Computational notebook: changing a nanobody against interleukin-9

The target is interleukin-9 from Testudines, possibly a single domain of it.

Target sequence: MLSYIVFCCGLLCVQAHMYCRVEEIIRNTHELLAENFETCDCSLTSSCLCLPISWTGCELSCFVDGFKRMNETLQVGVDVRDTIRHVHRSLSQLQKKTCKNLLTCRGPCHTNSTGNIEKFLTLVKTTFQQVRKEKSGKK

Starting nanobody, with each chain numbered sequentially from its first residue: QVQLVESGGGLVQAGGSLRLSCAASGFTESPLFMYWYRQAPGKEREWVAAILRDESFTEYADSVKGRFTISRDNAKNTVYLQMNSLKPEDTAVYYCYVPLIEQYWGQGTQVTVSA

Backbone model:
């Protein structure tokens, strides 16, 4: 479904897959993990960027909020910032649009605990990797 | 079809112990996070504990910290909640929760702690 049909209409031909955005979120989050972000201990200091790693309520909202804070707070090069912005847009669109059998969560983020950027990105990537496997197992 | 089935609830005297289980089925692989929530009569559902798949991360609500222990067996796709030093305030229906984007909940198991 995704290979040769995808190439004929650009965004329109990929709309069913790109609409869910799971592959691009995984790829871009993986790329960000290759960056050397500061690895602080959020339990010991409040001087570093600490992002949700445990929550109640809407997980997707926590991911959106975390990337928004990364975009607003981090001092990074243009390529890294563009990647952060891309993931933020992908998550925001996923939050606003229902992918069939994928997204039901719309409430605010209720953070239980925070962690460093590396922990947060690992969590986002791993979550979407599991979503991808669950969708593939059903098709 | 994804299913979460809680068990192990019951009636226990204050100071006693119970061990809850939640068996997860229908997932292609073990869930990344598994959670316990509870809902007391007339109250909103509240978070109790969380555990990561590799058990490197556990977290507890302040009201249960030191008394409850969350654990999991990934071979059985089961999460456990060991509840010690139970108080009447712990009386609630306890729910298993998996926070994938579709948000999967169990049916709940009743825990009643008598004075």

Every structure and every gain, loss or neutral result below was computed; none was measured at the bench.

The first step took the starting design and made two mutations, L32P and Y97V. According to the structural model, the pair decreased binding to the target. Leu32, in CDR1, had packed against the target's Leu123 and Thr126, and its backbone had hydrogen-bonded to the target's Gln130. Tyr97, in CDR3, had only grazed the target's Gly57 and Glu59. The variant's pose was too uncertain to read new contacts. Proline's rigidity may have disturbed the loop, but the two mutations were not separated. The starting design stayed the running best.

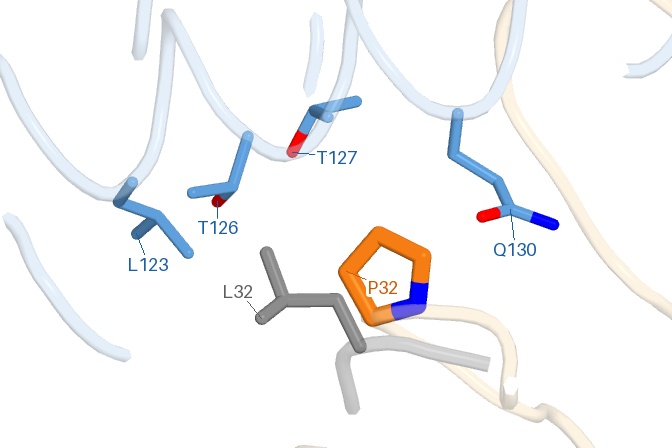
Close-up of L32P, with the old side chain in gray, the new one in orange and the target's Leu123, Thr126, Thr127 and Gln130 in blue. In every panel, a dashed line is a polar contact in that particular model; the text goes by what most predictions agree on, which may be fewer bonds.

The next step paired I101N with Q103M, both in CDR3. My guess is that this pair weakened binding, as the model predicted. Ile101 had sat against the target's Val131, and Gln103 against the target's Cys105. No trustworthy pose came back for the variant. Polar asparagine is probably a poor match for greasy valine; what the methionine did cannot be told from this pair. The running best did not change.

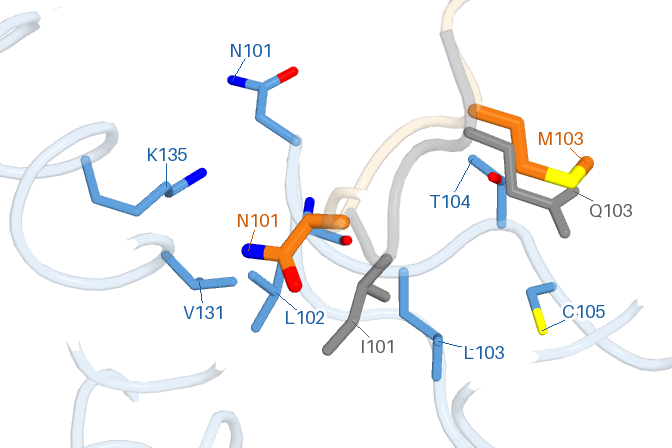
Close-up of I101N and Q103M, laid onto the earlier design's pose, with the target's Asn101, Leu102, Leu103, Thr104, Cys105, Val131 and Lys135.

L32V and Q103F were then built together from the running best. Toward the target, the variant was the stronger binder by prediction. Val32 kept its packing on the target's Thr126 and its backbone hydrogen bond to Gln130; it gave up Leu123 and packed against Gln130 instead. Phe103 still lay on the target's Cys105, as Gln103 had. Elsewhere, the binder's Glu29 gained a backbone hydrogen bond to the target's Glu134, Ile101 reached the target's Phe63, and the side chain of Glu102 hydrogen-bonded to the backbone of the target's Leu103. Phenylalanine may offer Cys105 a better nonpolar surface than glutamine did, though the pair shares the credit. Both mutations were carried forward.

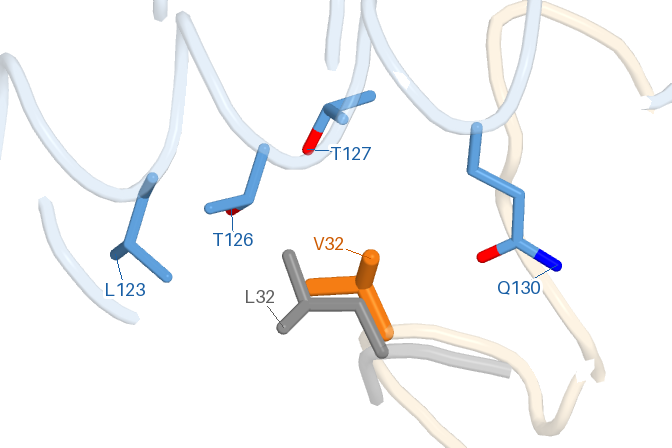
Close-up of L32V, with the target's Leu123, Thr126, Thr127 and Gln130.

F27M, in CDR1, was tried alone. According to the structural model, it decreased binding to the target. Phe27 had packed against the target's Glu134, and no reliable placement was found for the methionine variant. Methionine lacks an aromatic ring, which may matter here. Phe27 was kept.

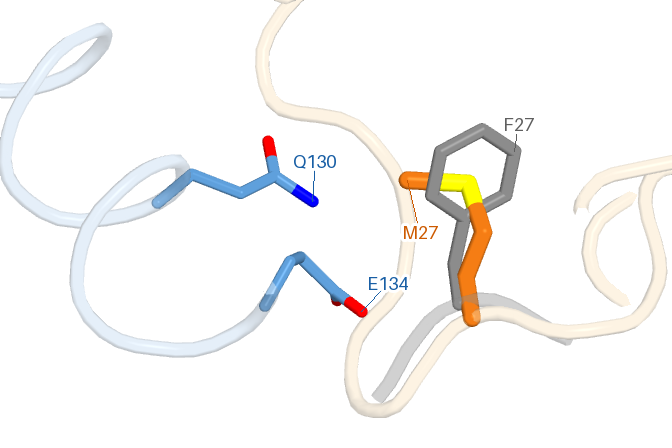
Close-up of F27M, with the target's Gln130 and Glu134.

The following step combined P99T and E102K in CDR3. My guess is that they weakened binding badly, since the predicted loss was large. Pro99 had rested on the target's Glu59. Glu102 had packed against the target's Leu102 and Leu103, hydrogen-bonded to the backbone of Leu103 and formed a salt bridge with Lys135. The model could not place the variant dependably. Lysine at 102 would set a positive charge near the target's positive Lys135, a likely source of repulsion, but the share due to P99T is unknown. The running best stood.

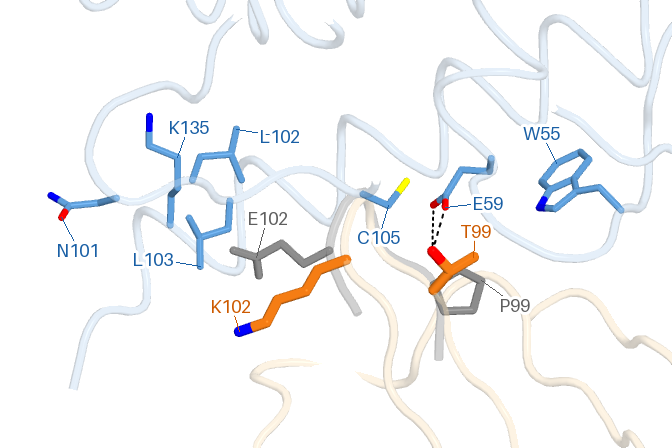
Close-up of E102K and P99T, with the target's Trp55, Glu59, Asn101, Leu102, Leu103, Cys105 and Lys135.

E102H was built from the running best as a single mutation. Toward the target, it was predicted to be much the weaker binder. Glu102 had the same contacts to lose as in the step before: the two leucines, the Leu103 backbone and the salt bridge with Lys135. Again there was no dependable pose. Histidine cannot supply glutamate's negative charge, which probably explains part of the drop. With no second mutation present, this loss belongs to position 102. Glu102 stayed.

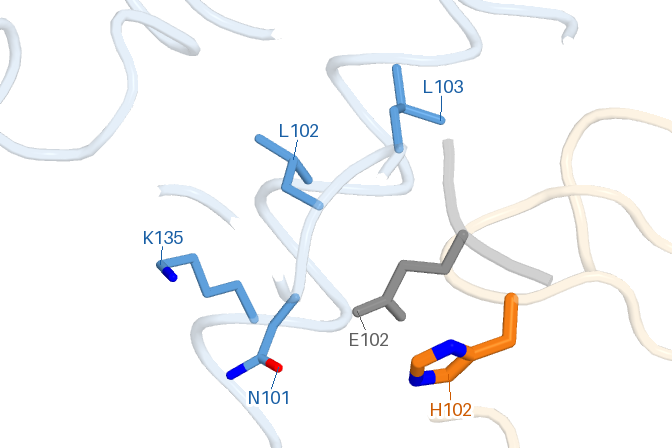
Close-up of E102H, with the target's Asn101, Leu102, Leu103 and Lys135.

Y97Q and I101Q came next, together. According to the structural model, they greatly decreased binding to the target. Tyr97 had made only marginal contact with the target's Gly57. Ile101 was far more engaged: it packed against the target's Glu59, Phe63, Leu102, Thr104, Thr127, Phe128 and Val131, while its backbone hydrogen-bonded to Glu59 and to the backbone of Cys105. The variant's own contacts could not be resolved. Glutamine is polar, and this largely greasy pocket probably disfavors it. Neither mutation was kept.

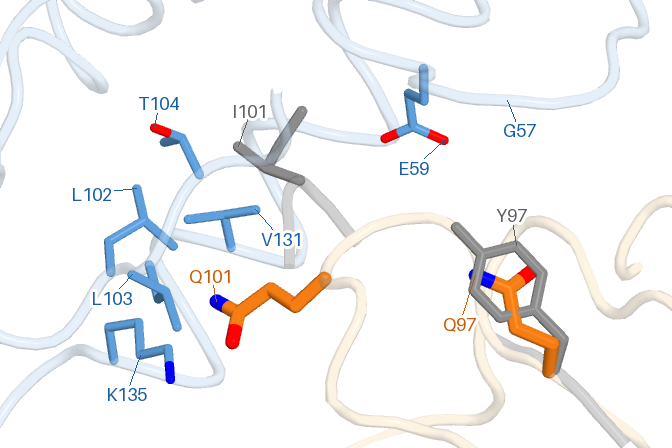
Close-up of I101Q and Y97Q, laid onto the earlier design's pose, with the target's Gly57, Glu59, Leu102, Leu103, Thr104, Val131 and Lys135.

S30Q was then paired with I101K. My guess is that the pair weakened binding severely, in line with the prediction. Ser30, in CDR1, had merely skimmed the target's Gln130, while Ile101 had the broad set of contacts just described. No pose was firm enough to interpret. A charged lysine is likely costly among the target's Phe63, Phe128 and Val131, although S30Q may have contributed. The running best was unchanged.

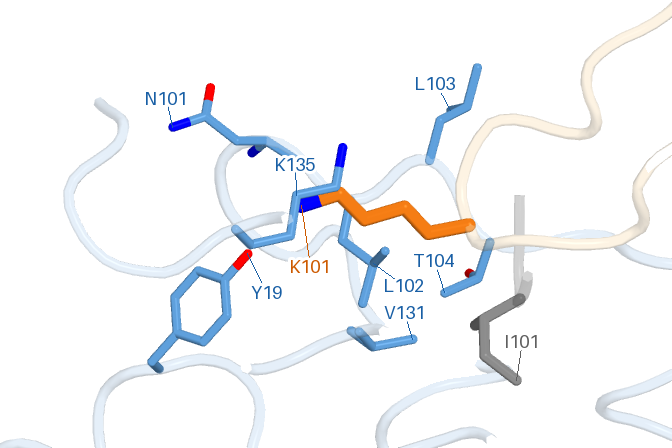
Close-up of I101K, laid onto the earlier design's pose, with the target's Tyr19, Asn101, Leu102, Leu103, Thr104, Val131 and Lys135.

The F33Y variant, a single change in CDR1, was built from the running best. Toward the target, it was the stronger binder by prediction. Phe33 had packed against the target's Trp55 and Leu123. Tyr33 held both, added packing on Ile53 and made a side-chain hydrogen bond to the Ile53 backbone. Elsewhere, the binder's Glu59 gained a hydrogen bond to the target's Ser113, and Ile101 touched the target's Leu60. Tyrosine keeps the aromatic ring and adds a polar group, which seems to suit this spot. F33Y was carried forward.

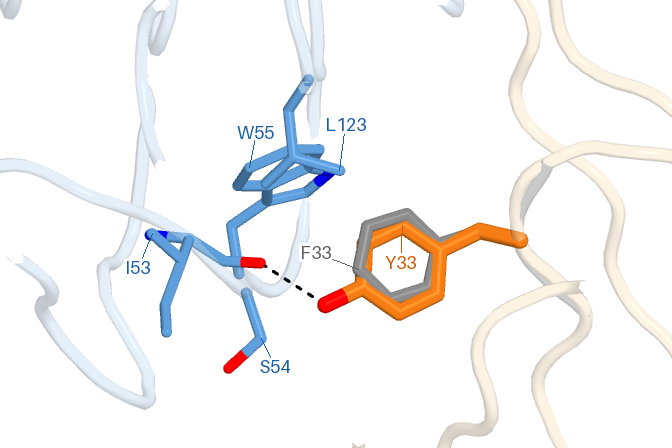
Close-up of F33Y, with the target's Ile53, Ser54, Trp55 and Leu123.

F27Y made the same kind of swap at position 27. According to the structural model, it decreased binding to the target. Tyr27 still packed against the target's Glu134, as Phe27 had. Leu52 even gained packing on the target's Leu123, and Tyr97 a side-chain hydrogen bond to the backbone of Gly57. These contacts do not explain the loss; perhaps the added polar group is unwelcome there. Phe27 was retained.

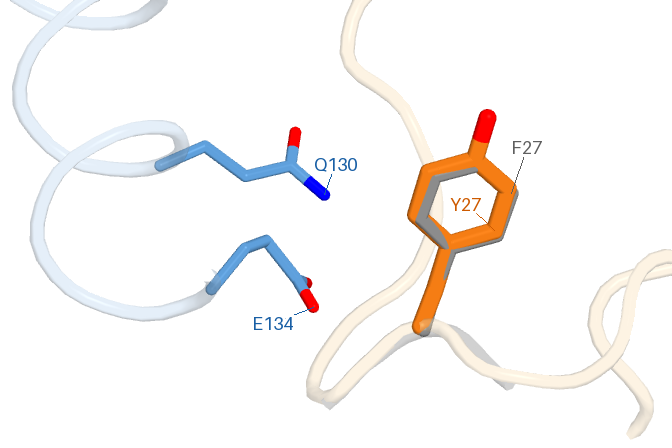
Close-up of F27Y, with the target's Gln130 and Glu134.

Y35S in CDR1 and L100Y in CDR3 were tested together. My guess is that they weakened binding, and the predicted drop was large. Tyr35 had brushed the target's Ser54 and Trp55; Ser35 held no lasting contact. Leu100 had packed against the target's Gln130 and Val131, with a backbone hydrogen bond to Glu59. Tyr100 kept that packing, added Glu134 and hydrogen-bonded through its side chain to the Gln130 backbone, but the bond to Glu59 was gone. Tyr37 gained a side-chain hydrogen bond to the Trp55 backbone, and Trp47 packing on Ser54. Against that, Tyr33 lost its hydrogen bond to Ile53 and its packing on Trp55, and Glu29 lost its packing on Gln130. Replacing a large aromatic residue with small serine may have unsettled its surroundings. Neither mutation was kept.

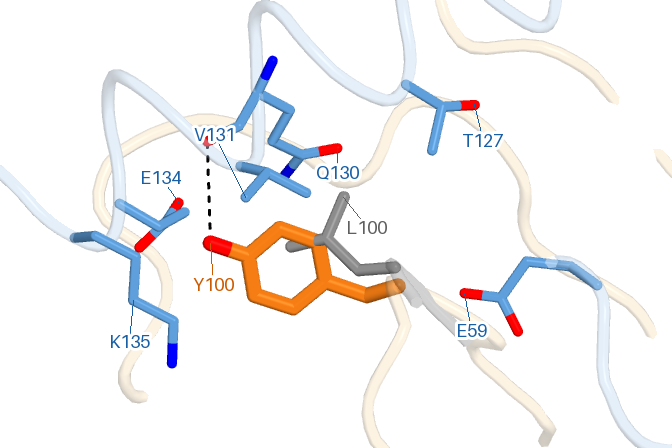
Close-up of L100Y, with the target's Glu59, Thr127, Gln130, Val131, Glu134 and Lys135.

The variant carrying S30H and E102T was built from the running best. Toward the target, it was predicted to be far weaker. Ser30 had by now a backbone hydrogen bond to the target's Gln130, and Glu102 still had its leucine contacts and its salt bridge with Lys135. The new arrangement could not be modelled with confidence. Threonine carries no charge to pair with Lys135, a probable cost, though S30H was not tested apart. The running best held.

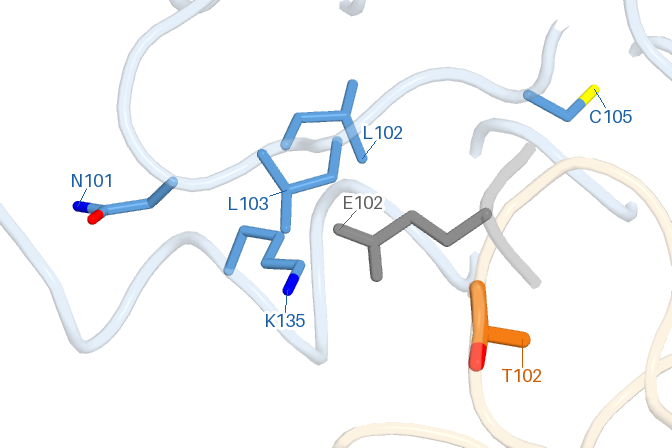
Close-up of E102T, laid onto the earlier design's pose, with the target's Asn101, Leu102, Leu103, Cys105 and Lys135.

V32I and I101T followed. According to the structural model, the pair sharply decreased binding to the target. Val32 had packed against the target's Thr126 and Gln130, with its backbone bond to Gln130, and Ile101 had filled its wide pocket, including Leu60. The variant gave no pose worth reading. Threonine is smaller and more polar than isoleucine, so it probably fills that pocket poorly; the effect of V32I remains open. Both were dropped.

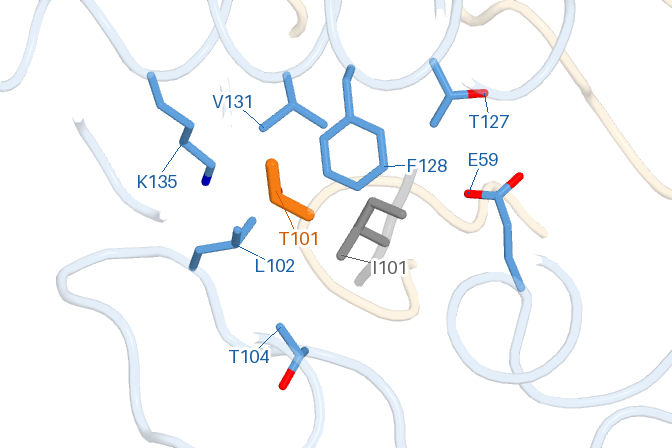
Close-up of I101T, laid onto the earlier design's pose, with the target's Glu59, Leu102, Thr104, Thr127, Phe128, Val131 and Lys135.

P99H and I101Y were the next pair. My guess is that they weakened binding heavily, as predicted. Pro99 had packed against the target's Glu59, and Ile101 had kept its pocket and both backbone hydrogen bonds. The model again failed to commit to a pose. Tyrosine is bulkier than isoleucine and carries a polar group, either of which could fit badly, but P99H clouds the reading. Neither was kept.

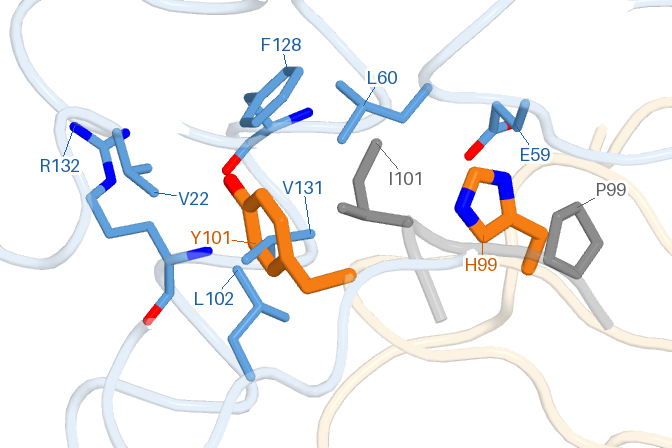
Close-up of I101Y and P99H, laid onto the earlier design's pose, with the target's Val22, Glu59, Leu60, Leu102, Phe128, Val131 and Arg132.

T28H in CDR1 and F57N in CDR2 were built together from the running best. Toward the target, the variant was much the weaker binder by prediction. His28 kept the packing on the target's Lys133 and the hydrogen bonds to Glu134 that Thr28 had made, and added packing on Glu134. Phe57 had packed against the target's Ile53 and Ser54, whereas Asn57 had no stable contact. Ile101 also lost Leu60. The small, polar asparagine probably gave up useful nonpolar surface, though T28H cannot be cleared. The running best stayed.

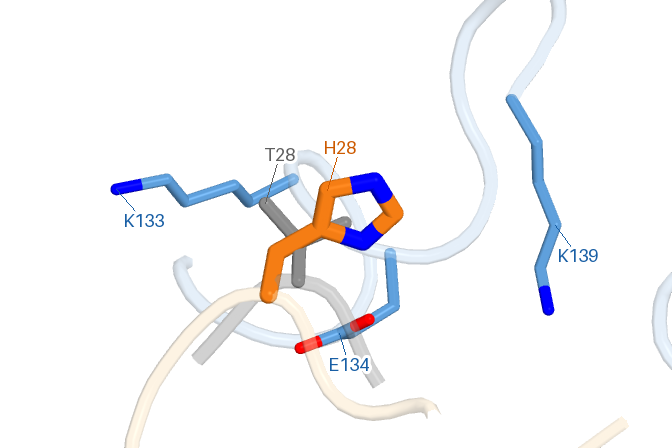
Close-up of T28H, with the target's Lys133, Glu134 and Lys139.

G26T and P31R, both in CDR1, were tried next. According to the structural model, they strongly decreased binding to the target. Gly26 had lightly met the target's Glu134, and Pro31 its Gln130. No clear pose emerged, and such slight contacts do not explain so large a loss. Glycine is unusually flexible and proline unusually rigid, so the loop's shape may have suffered. Both originals were kept.

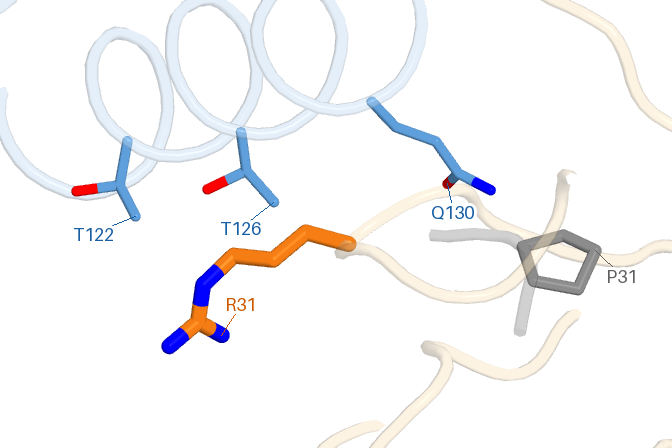
Close-up of P31R, laid onto the earlier design's pose, with the target's Thr122, Thr126 and Gln130.

Y35F and I101L were then combined. My guess is that they strengthened binding, and the predicted gain was large. Phe35 grazed the target's Ser54 and Trp55 just as Tyr35 had. Leu101 kept both backbone hydrogen bonds, to Glu59 and Cys105, and its packing on the target's Leu60, Phe63, Phe128 and Val131, but no longer packed against Glu59, Leu102, Thr104 or Thr127. Phe103 gained the target's Gly57, while Glu102 lost its packing on Leu102 and its hydrogen bond to the Leu103 backbone. The contact changes alone do not account for the gain; leucine, equally nonpolar, may simply fit the pocket better. Both mutations were carried forward.

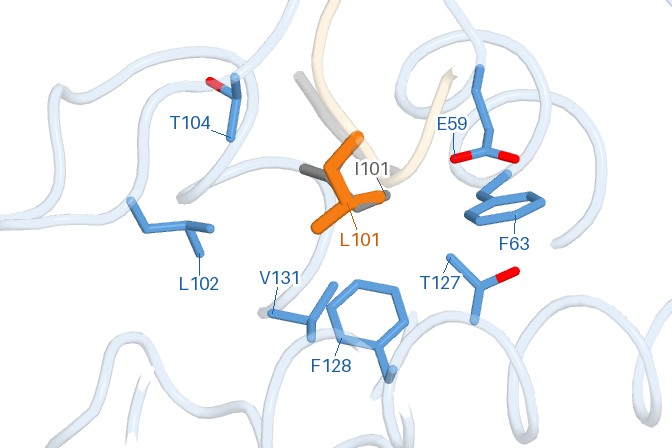
Close-up of I101L, with the target's Glu59, Phe63, Leu102, Thr104, Thr127, Phe128 and Val131.

The F57Y variant was built from the running best. Toward the target, it was predicted to be neither stronger nor weaker. Phe57 had packed against the target's Ile53 and Ser54. Tyr57 kept Ile53, lost the packing on Ser54 and gained a hydrogen bond to Ser113, while Leu100 picked up packing on Glu134. The new polar contact may roughly have offset the lost packing. Phe57 was kept.

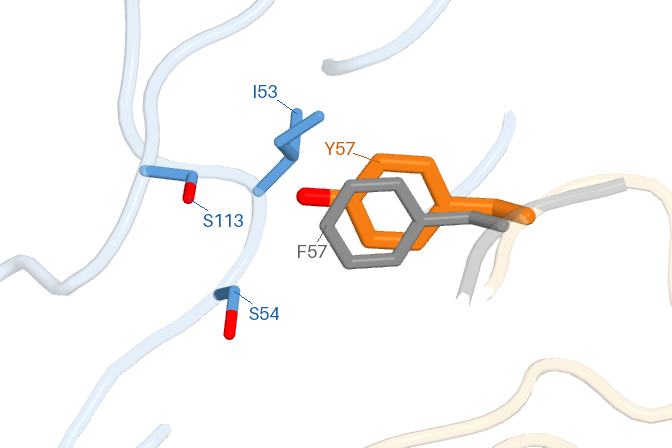
Close-up of F57Y, with the target's Ile53, Ser54 and Ser113.

The best design overall was therefore the one with L32V, Q103F, F33Y, Y35F and I101L, predicted to bind far better than the starting nanobody.

Final sequence: QVQLVESGGGLVQAGGSLRLSCAASGFTESPVYMFWYRQAPGKEREWVAAILRDESFTEYADSVKGRFTISRDNAKNTVYLQMNSLKPEDTAVYYCYVPLLEFYWGQGTQVTVSA

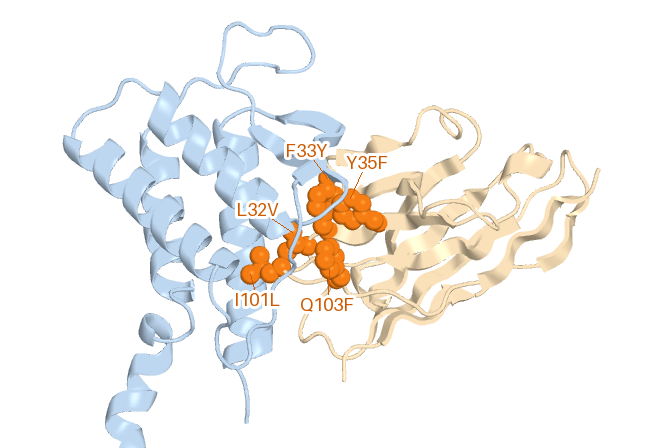
The whole final complex, with the target in pale blue, the binder in pale orange and the side chains that differ from the start as orange spheres.

Taken together, the predictions favor a binder that puts a nonpolar side chain of moderate size at 101, facing the target's Leu60, Phe63, Phe128 and Val131. Asparagine, glutamine, lysine, threonine and tyrosine there all came out weaker, each with a companion mutation; leucine did best, also with a companion. At 102 they favor a negative charge facing the target's Lys135. Lysine, histidine and threonine all lost heavily, and histidine did so alone.

In CDR1, the predictions favor tyrosine at 33, which reaches the Ile53 backbone while staying against Trp55 and Leu123, and phenylalanine at 27, where both methionine and tyrosine were weaker on their own. At 57 an aromatic residue suits the target's Ile53, with phenylalanine and tyrosine about equal; asparagine fell in a pair. Valine at 32, phenylalanine at 103 and phenylalanine at 35 belong to the best design, but each arrived with a partner, so their separate worth is unsettled.

What the predictions advise against is polar or charged side chains in the pocket at 101, loss of the negative charge at 102, and casual changes to Gly26 and Pro31, whose joint replacement cost much despite their slight contacts.